Mutations in a minibinder against a Bacillaceae thioredoxin domain-containing protein

Target, a thioredoxin domain-containing protein from Bacillaceae: MEETTKKQVGRMKLHSIDEVEGFISSNRLAVLFISSPGCSVCQALLPRIEDMLQRQPEVELGYADASEVQEVTGKFLAFGAPTILVFAEGKEQIREGRFIRMEEFEDRLERLISMTKY

Starting binder, 77 residues: SVTFEDLSPRQKRMFRRGARELRELYASQLKNAILEFLDEHPEPSDANIREFIRVIREVMEMARQIMRKHYQYVAQQ

The predicted pose of the binder on its target:
């Protein structure tokens, strides 16, 4: 049997704190990627997270630039870039920075997904 | 300019909570950097070790700057 459909995980750019908060509250599982201008680590890492999340269709990916959405810095303790947050049911569960180990992050995320299923 | 003792009780609680979260993050970041180095260099040369020490120094400087920014944010609340 041909497997012809995979859920494509797109990323959503968030342009205001209201959009960030709505993204977190509207999705059961949400990854928020917070970047800053000229962050080469952010530019390299965001596509890797997007690719990994193709295996996790339950998870929505959103990103915000802290220079455009300045409120994210204080609200989410995002004083360094990148700051990568995973929210489950509106609550922060995982927090990572530029020295992220992708396999361990994926494992933690899979565990979190399992724990939040009905 | 504003010292910790000048913060209100609310600001002090906010700072302590945020500082704990940030210290835990940077402890985890340091551990991750060490593990990546050891995975990449199971038998590291002296040059590998010197370069890694530069990475650790950068991590600590980033942590210092982030804690300063966090304090400045709290002082304005």
């Amino acid at each position: 049997m041909e497997e012809t459909t995979k859920k494509q995980v797109g990323r959503m750019k968030l342009h205001s704190i209201d959009e960030v908060e709505g993204f977190i509250s509207s999705n059961r599982l949400a990854v928020l990627f917070i970047s800053s201008p000229g962050c080469s680590v952010c530019q390299a890492l965001l596509p890797r997270i997007e690719d990994m999340l193709q295996r996790q269709p339950e998870v929505e990916l959103g990103y915000a630039d802290a220079s455009e959405v300045q409120e994210v810095t204080g609200k989410f303790l995002a004083f360094g870039a990148p700051t990568i947050l995973v929210f489950a049911e509106g609550k922060e569960q995982i927090r990572e920075g530029r020295f992220i180990r992708m396999e361990e992050f994926e494992d933690r995320l899979e565990r979190l997904i399992s724990m939040t299923k009905y | 300019s504003v010292t910790f003792e000048d913060l209100s009780p609310r600001q002090k609680r906010m700072f302590r909570r945020g500082a704990r979260e940030l210290r835990e993050l940077y402890a985890s970041q340091l551990k991750n950097a060490i593990l990546e180095f050891l995975d990449e260099h199971p038998e590291p040369s002296d040059a590998n070790i010197r370069e890694f020490i530069r990475v650790i120094r950068e991590v600590m400087e980033m942590a210092r700057q982030i804690m300063r920014k966090h304090y400045q944010y709290v002082a304005q609340q």

The site is made mostly of target loops, one carrying Leu77, Phe79 and Gly80, another running from Gly97 to Arg101. The binder's first helix lies along target Arg95 to Arg101, while its second reaches both Phe99 and Phe79 of the target. All structures here are predicted, and every binding outcome is computed from them rather than measured. Each variant is made from, and compared with, the best design so far, called the reference.

1. What does Leu25Val do in the binder's first helix? Result: Predicted binding is much weaker. Leucine rests against Arg95 and Glu96 on a target strand, whereas the shorter valine keeps only Arg95. Elsewhere, binder Leu22 gains contact with target Phe79, and binder Gln29 loses its hydrogen bond to target Glu96. Valine's shorter reach and lower helix propensity may both contribute.

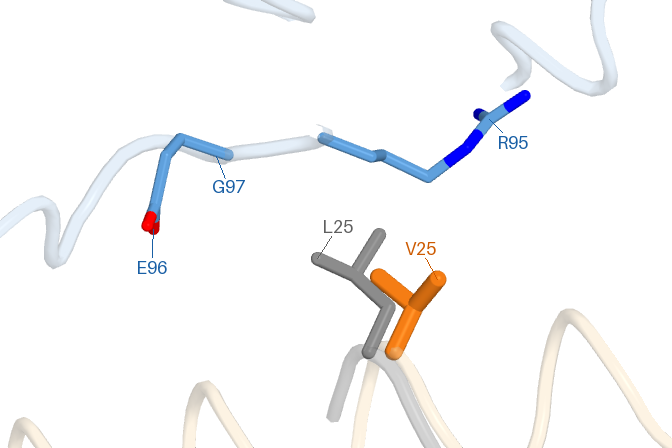
Leu25Val, with the old side chain in gray, the new one in orange, and target Arg95, Glu96 and Gly97 in blue. Each close-up shows one of several predicted models, with close polar atoms joined by dashes; a bond that most other predictions lack is treated as absent in the text.

2. How does Asp39Glu, which lengthens an acidic side chain on the first helix, fare? Result: Predicted binding is about the same. Either acid forms a salt bridge with target Arg101, whose flexible side chain probably accommodates both lengths. Binder Gln29 again loses its hydrogen bond to target Glu96, which suggests that this bond matters little.

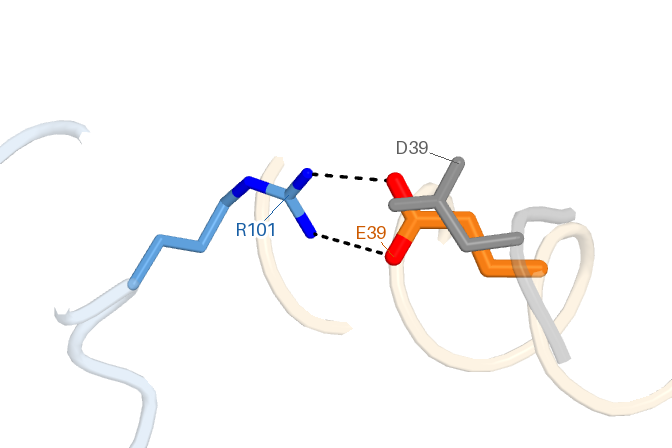
Asp39Glu beside target Arg101.

3. What follows when Leu35Glu puts a charge on the first helix? Result: The variant is predicted to bind much more weakly. Leucine lies against target Arg101, but with glutamate the complex cannot be modelled reliably, so its contacts are unknown. An acid near an arginine does not guarantee a useful salt bridge, and nonpolar contact may be worth more here.

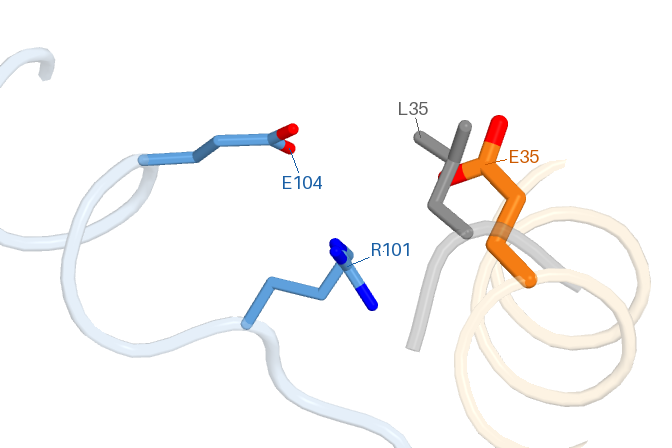
Leu35Glu with target Arg101 and Glu104.

4. What is the effect of Val59Leu in the second helix? Result: Predicted binding is stronger, and this variant becomes the reference. Both side chains touch target Phe99, but leucine plausibly fills the space beside the ring better, and it suits a helix. The gain comes even though the hydrogen bond from binder Gln29 to target Glu96 disappears.

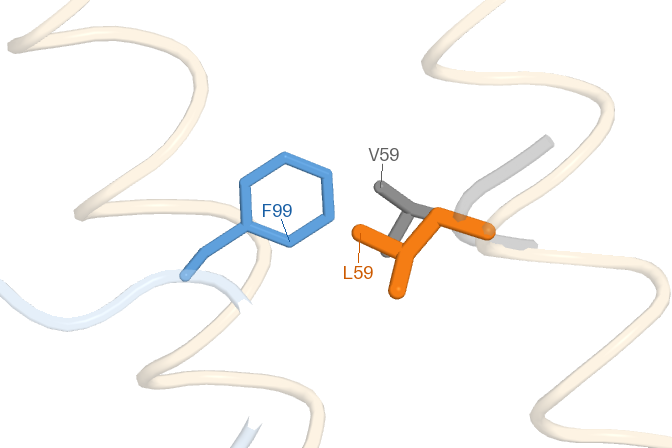
Val59Leu beside target Phe99.

5. How does Ile66Val, farther along the second helix, compare? Result: There is little change in predicted binding, and isoleucine stays. Isoleucine contacts target Phe79 and Gly80, while valine meets target Leu77 instead. One nonpolar contact seems to stand in for another.

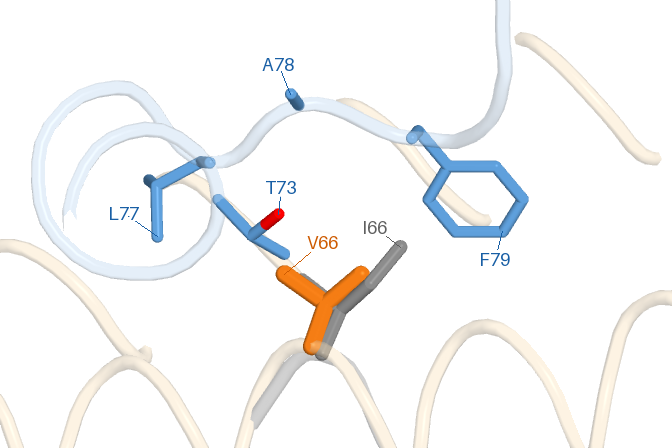
Ile66Val near target Leu77, Ala78 and Phe79, with the old binder laid onto the new pose.

6. What happens with Leu35Trp in the first helix? Result: Binding is predicted to be much weaker. Tryptophan sits against target Arg101 just as leucine does, so the contacts do not explain the loss. Taken with the glutamate variant, this suggests that the position prefers a nonpolar side chain of moderate size.

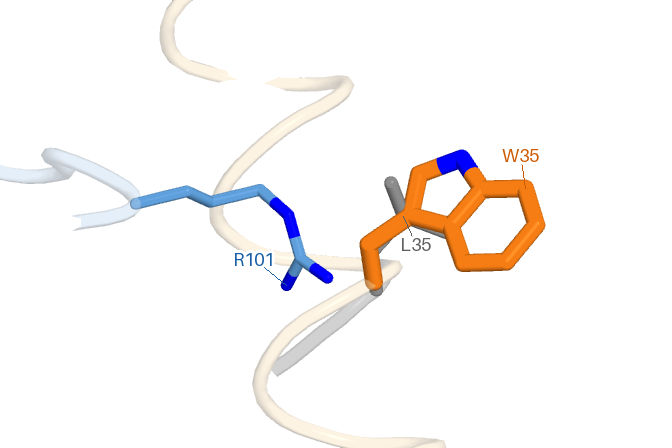
Leu35Trp beside target Arg101.

7. What does Gln29Ile do in the first helix? Result: Predicted binding weakens. Glutamine lies against target Gly97 and Phe99 and hydrogen-bonds to the backbone of Arg98 and Phe99, which an isoleucine side chain cannot do. The binder shifts, bringing its Ile29 to target Phe79 and its Leu22 to target Leu77. The backbone bonds probably help hold the original alignment.

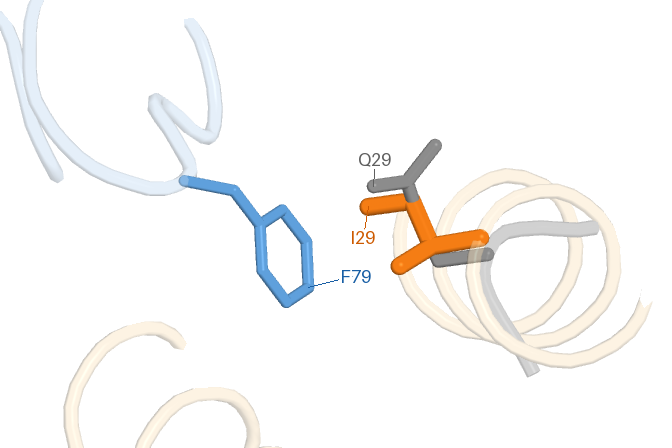
Gln29Ile near target Phe79, with the old binder overlaid on the new pose.

8. How does His70Leu in the second helix fare? Result: Predicted binding holds about level, and the reference keeps histidine. Both residues contact target Phe79, so this spot appears to accept either a polar ring or an aliphatic side chain against the aromatic surface.

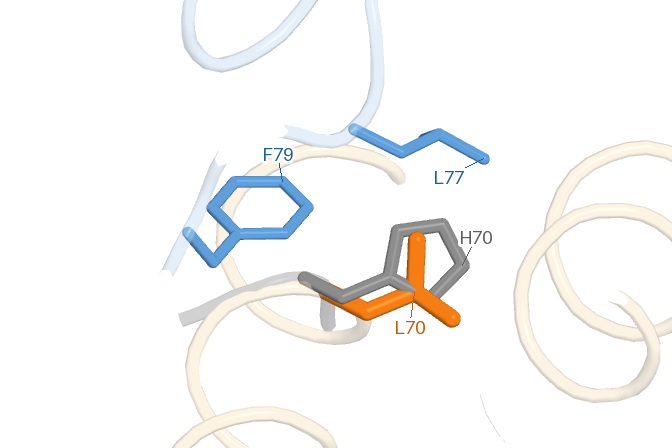
His70Leu with target Leu77 and Phe79.

9. What comes of Leu22Ser in the first helix? Result: Much weaker binding is predicted. Leucine and serine each only graze target Leu77 and Phe79, and binder Leu25 gains contact with that same Phe79, so direct contacts offer no clear explanation. Leucine may stabilize the binder's helices or shield the nonpolar patch in a way that small, polar serine cannot.

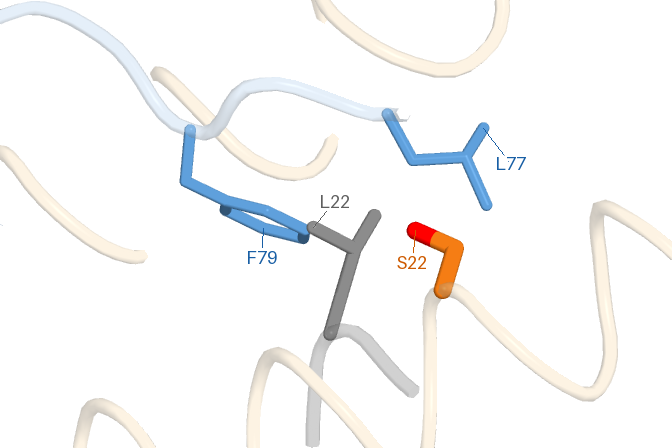
Leu22Ser with target Leu77 and Phe79.

10. What is the effect of Leu59Met in the second helix? Result: Predicted binding becomes much weaker. Methionine still touches target Phe99, so the partner alone does not account for the difference. Since valine, leucine and methionine all reach this ring, shape probably decides, with valine a little short and methionine too long or flexible.

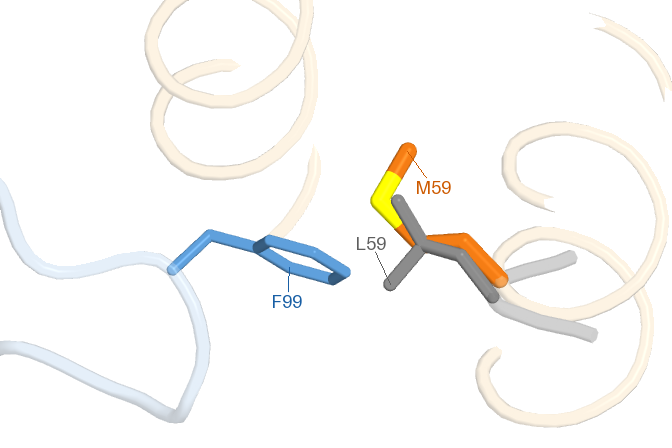
Leu59Met beside target Phe99.

11. How does Gln29Trp, which puts a large ring on the first helix, compare? Result: This variant has much weaker predicted binding. Tryptophan contacts target Phe79, giving up glutamine's packing and backbone hydrogen bonds along target Gly97 to Phe99. As with isoleucine, added hydrophobic surface seems a poor substitute for a well-placed amide, and the extra bulk may add to the cost.

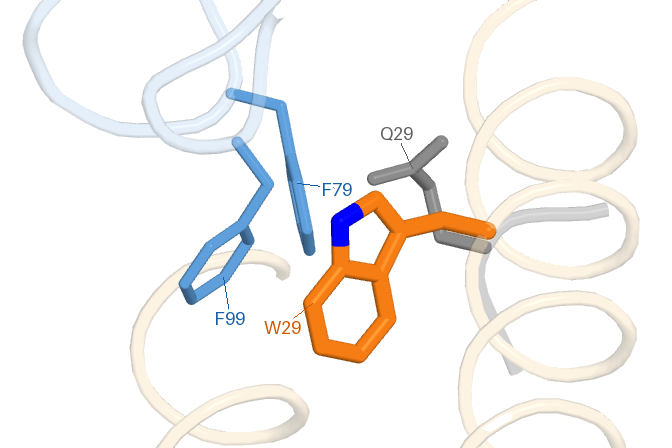
Gln29Trp near target Phe79 and Phe99, with the old binder laid onto the new pose.

12. What happens with Ile66Arg in the second helix? Result: Predicted binding is far weaker. Isoleucine rests on target Phe79 and Gly80, whereas the arginine variant yields no trustworthy placement of the binder. A long, charged side chain is probably hard to fit against this nonpolar stretch of loop.

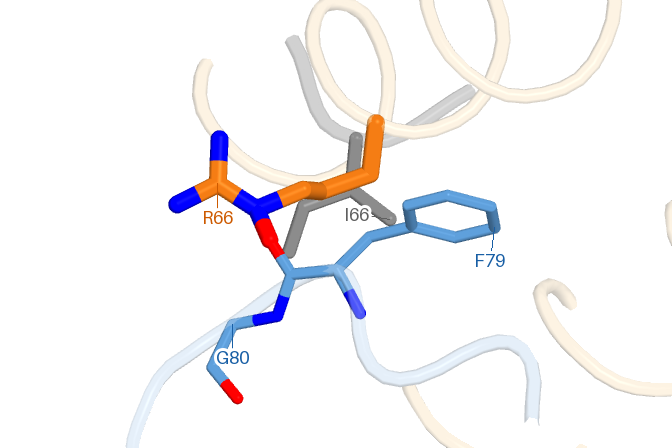
Ile66Arg with target Phe79 and Gly80.

13. What does Glu36Ile do in the first helix? Result: Stronger binding is predicted, and the mutation joins Val59Leu in the reference. Glutamate forms a salt bridge with target Arg101, while isoleucine lies against both Arg101 and Phe99. Exposed salt bridges compete with water and often contribute little, so covering more of the aromatic ring may be the better trade.

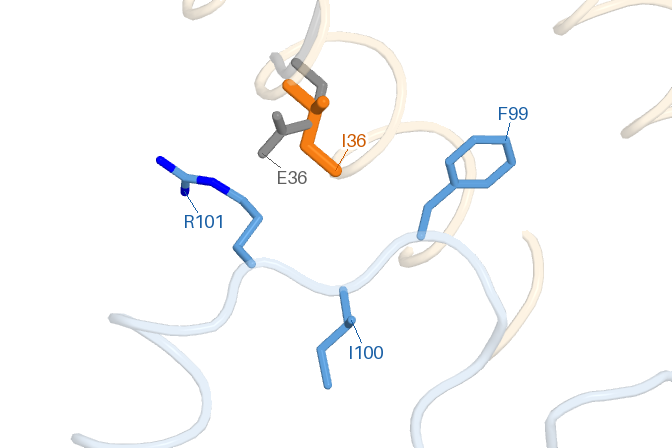
Glu36Ile with target Phe99, Ile100 and Arg101.

14. How does Ile66Ser in the second helix fare? Result: Predicted binding strengthens, making this variant the reference. Serine only brushes target Phe79 and Gly80, where isoleucine is in full contact. Around it, binder Leu22 now meets target Phe79 and binder His70 reaches target Leu77, while binder Tyr73 leaves Phe79. A small residue may let its neighbors settle against the loop, which would fit valine being neutral and arginine costly.

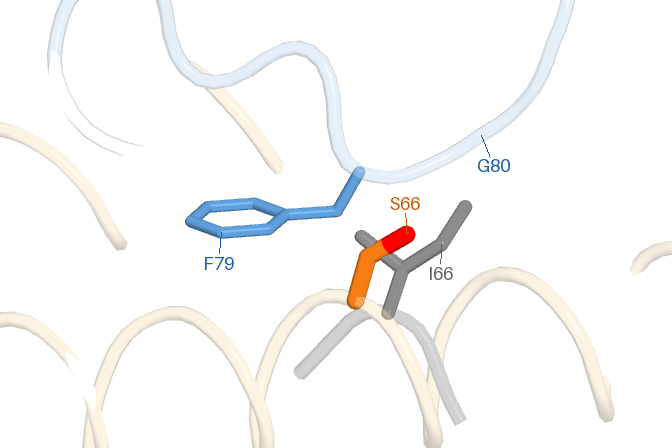
Ile66Ser with target Phe79 and Gly80.

15. What follows from Tyr71Leu in the second helix? Result: Predicted binding is essentially unchanged, and tyrosine stays. Neither residue makes a consistent contact with the target, which probably explains the tolerance. Binder Met62 picks up a contact with target Gly80, to no evident benefit.

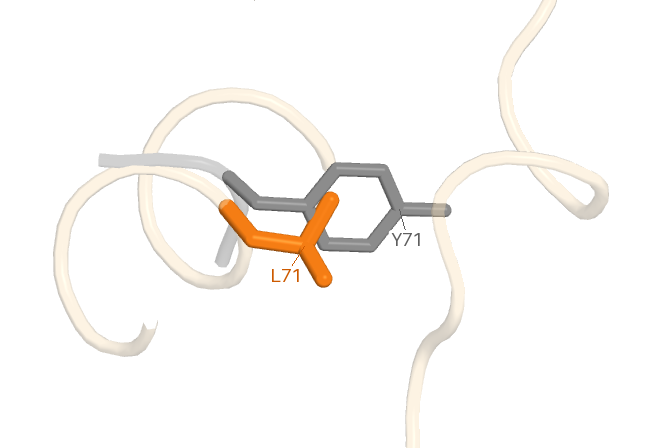
Tyr71Leu, with no target residue close enough to be drawn.

16. What is the effect of Tyr73Trp in the second helix? Result: The variant is predicted to bind about as well as the reference, which is kept. Tyrosine touches Gly74 in a target helix, and the larger tryptophan also reaches Lys75. Binder Met62 gains target Gly80, but binder Leu22 loses target Phe79, so the changes may offset each other.

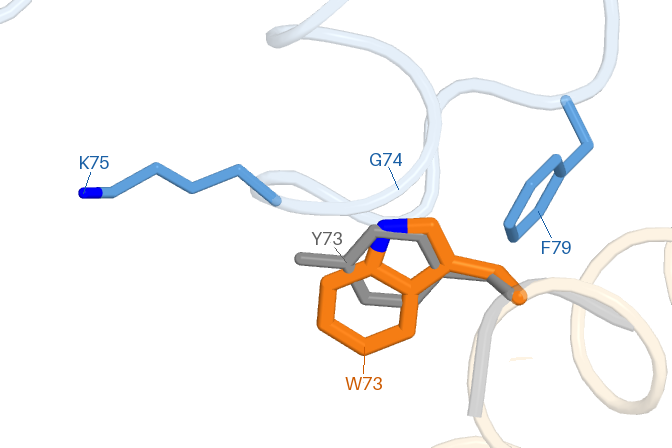
Tyr73Trp with target Gly74, Lys75 and Phe79.

The best design of the series carries Glu36Ile/Val59Leu/Ile66Ser. Its predicted binding is much stronger than that of the starting binder, and its interface is modelled with confidence.

Final binder: SVTFEDLSPRQKRMFRRGARELRELYASQLKNAILIFLDEHPEPSDANIREFIRVIRELMEMARQSMRKHYQYVAQQ

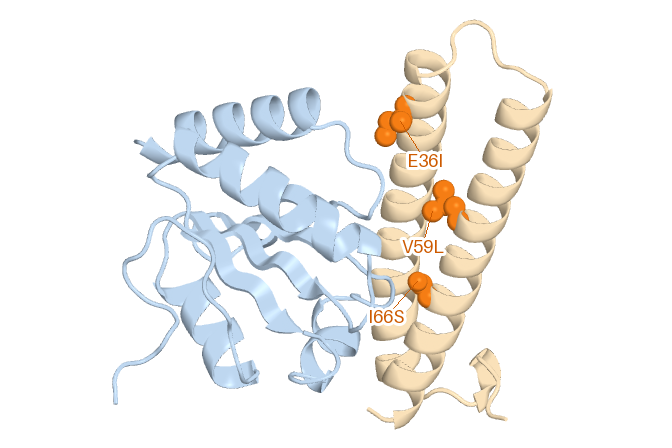
The final complex, with the target in pale blue, the binder in pale orange, and the side chains that differ from the start as orange spheres.

The predictions favor a binder that surrounds target Phe99 with well-fitted nonpolar side chains, here Ala33, Ile36, Val55 and Leu59. At binder position 59, leucine is preferred to valine or methionine. They also favor amides that hydrogen-bond to the backbone of the same target loop, as binder Gln29 and Asn32 do, although only Gln29 is tested by mutation. Beside target Arg101, aliphatic residues at binder positions 35 and 36 do better than glutamate.

Toward target Leu77, Phe79 and the strand bearing Arg95, the predictions favor leucine at binder positions 22 and 25 and a small residue, serine, at 66. Binder positions 39, 70, 71 and 73 each tolerate the one substitution tried. The binder changes to avoid, according to the models, are shortening Leu22 or Leu25, replacing Gln29 with a hydrophobic residue, putting an acid or a bulky ring at 35, and placing methionine at 59 or arginine at 66.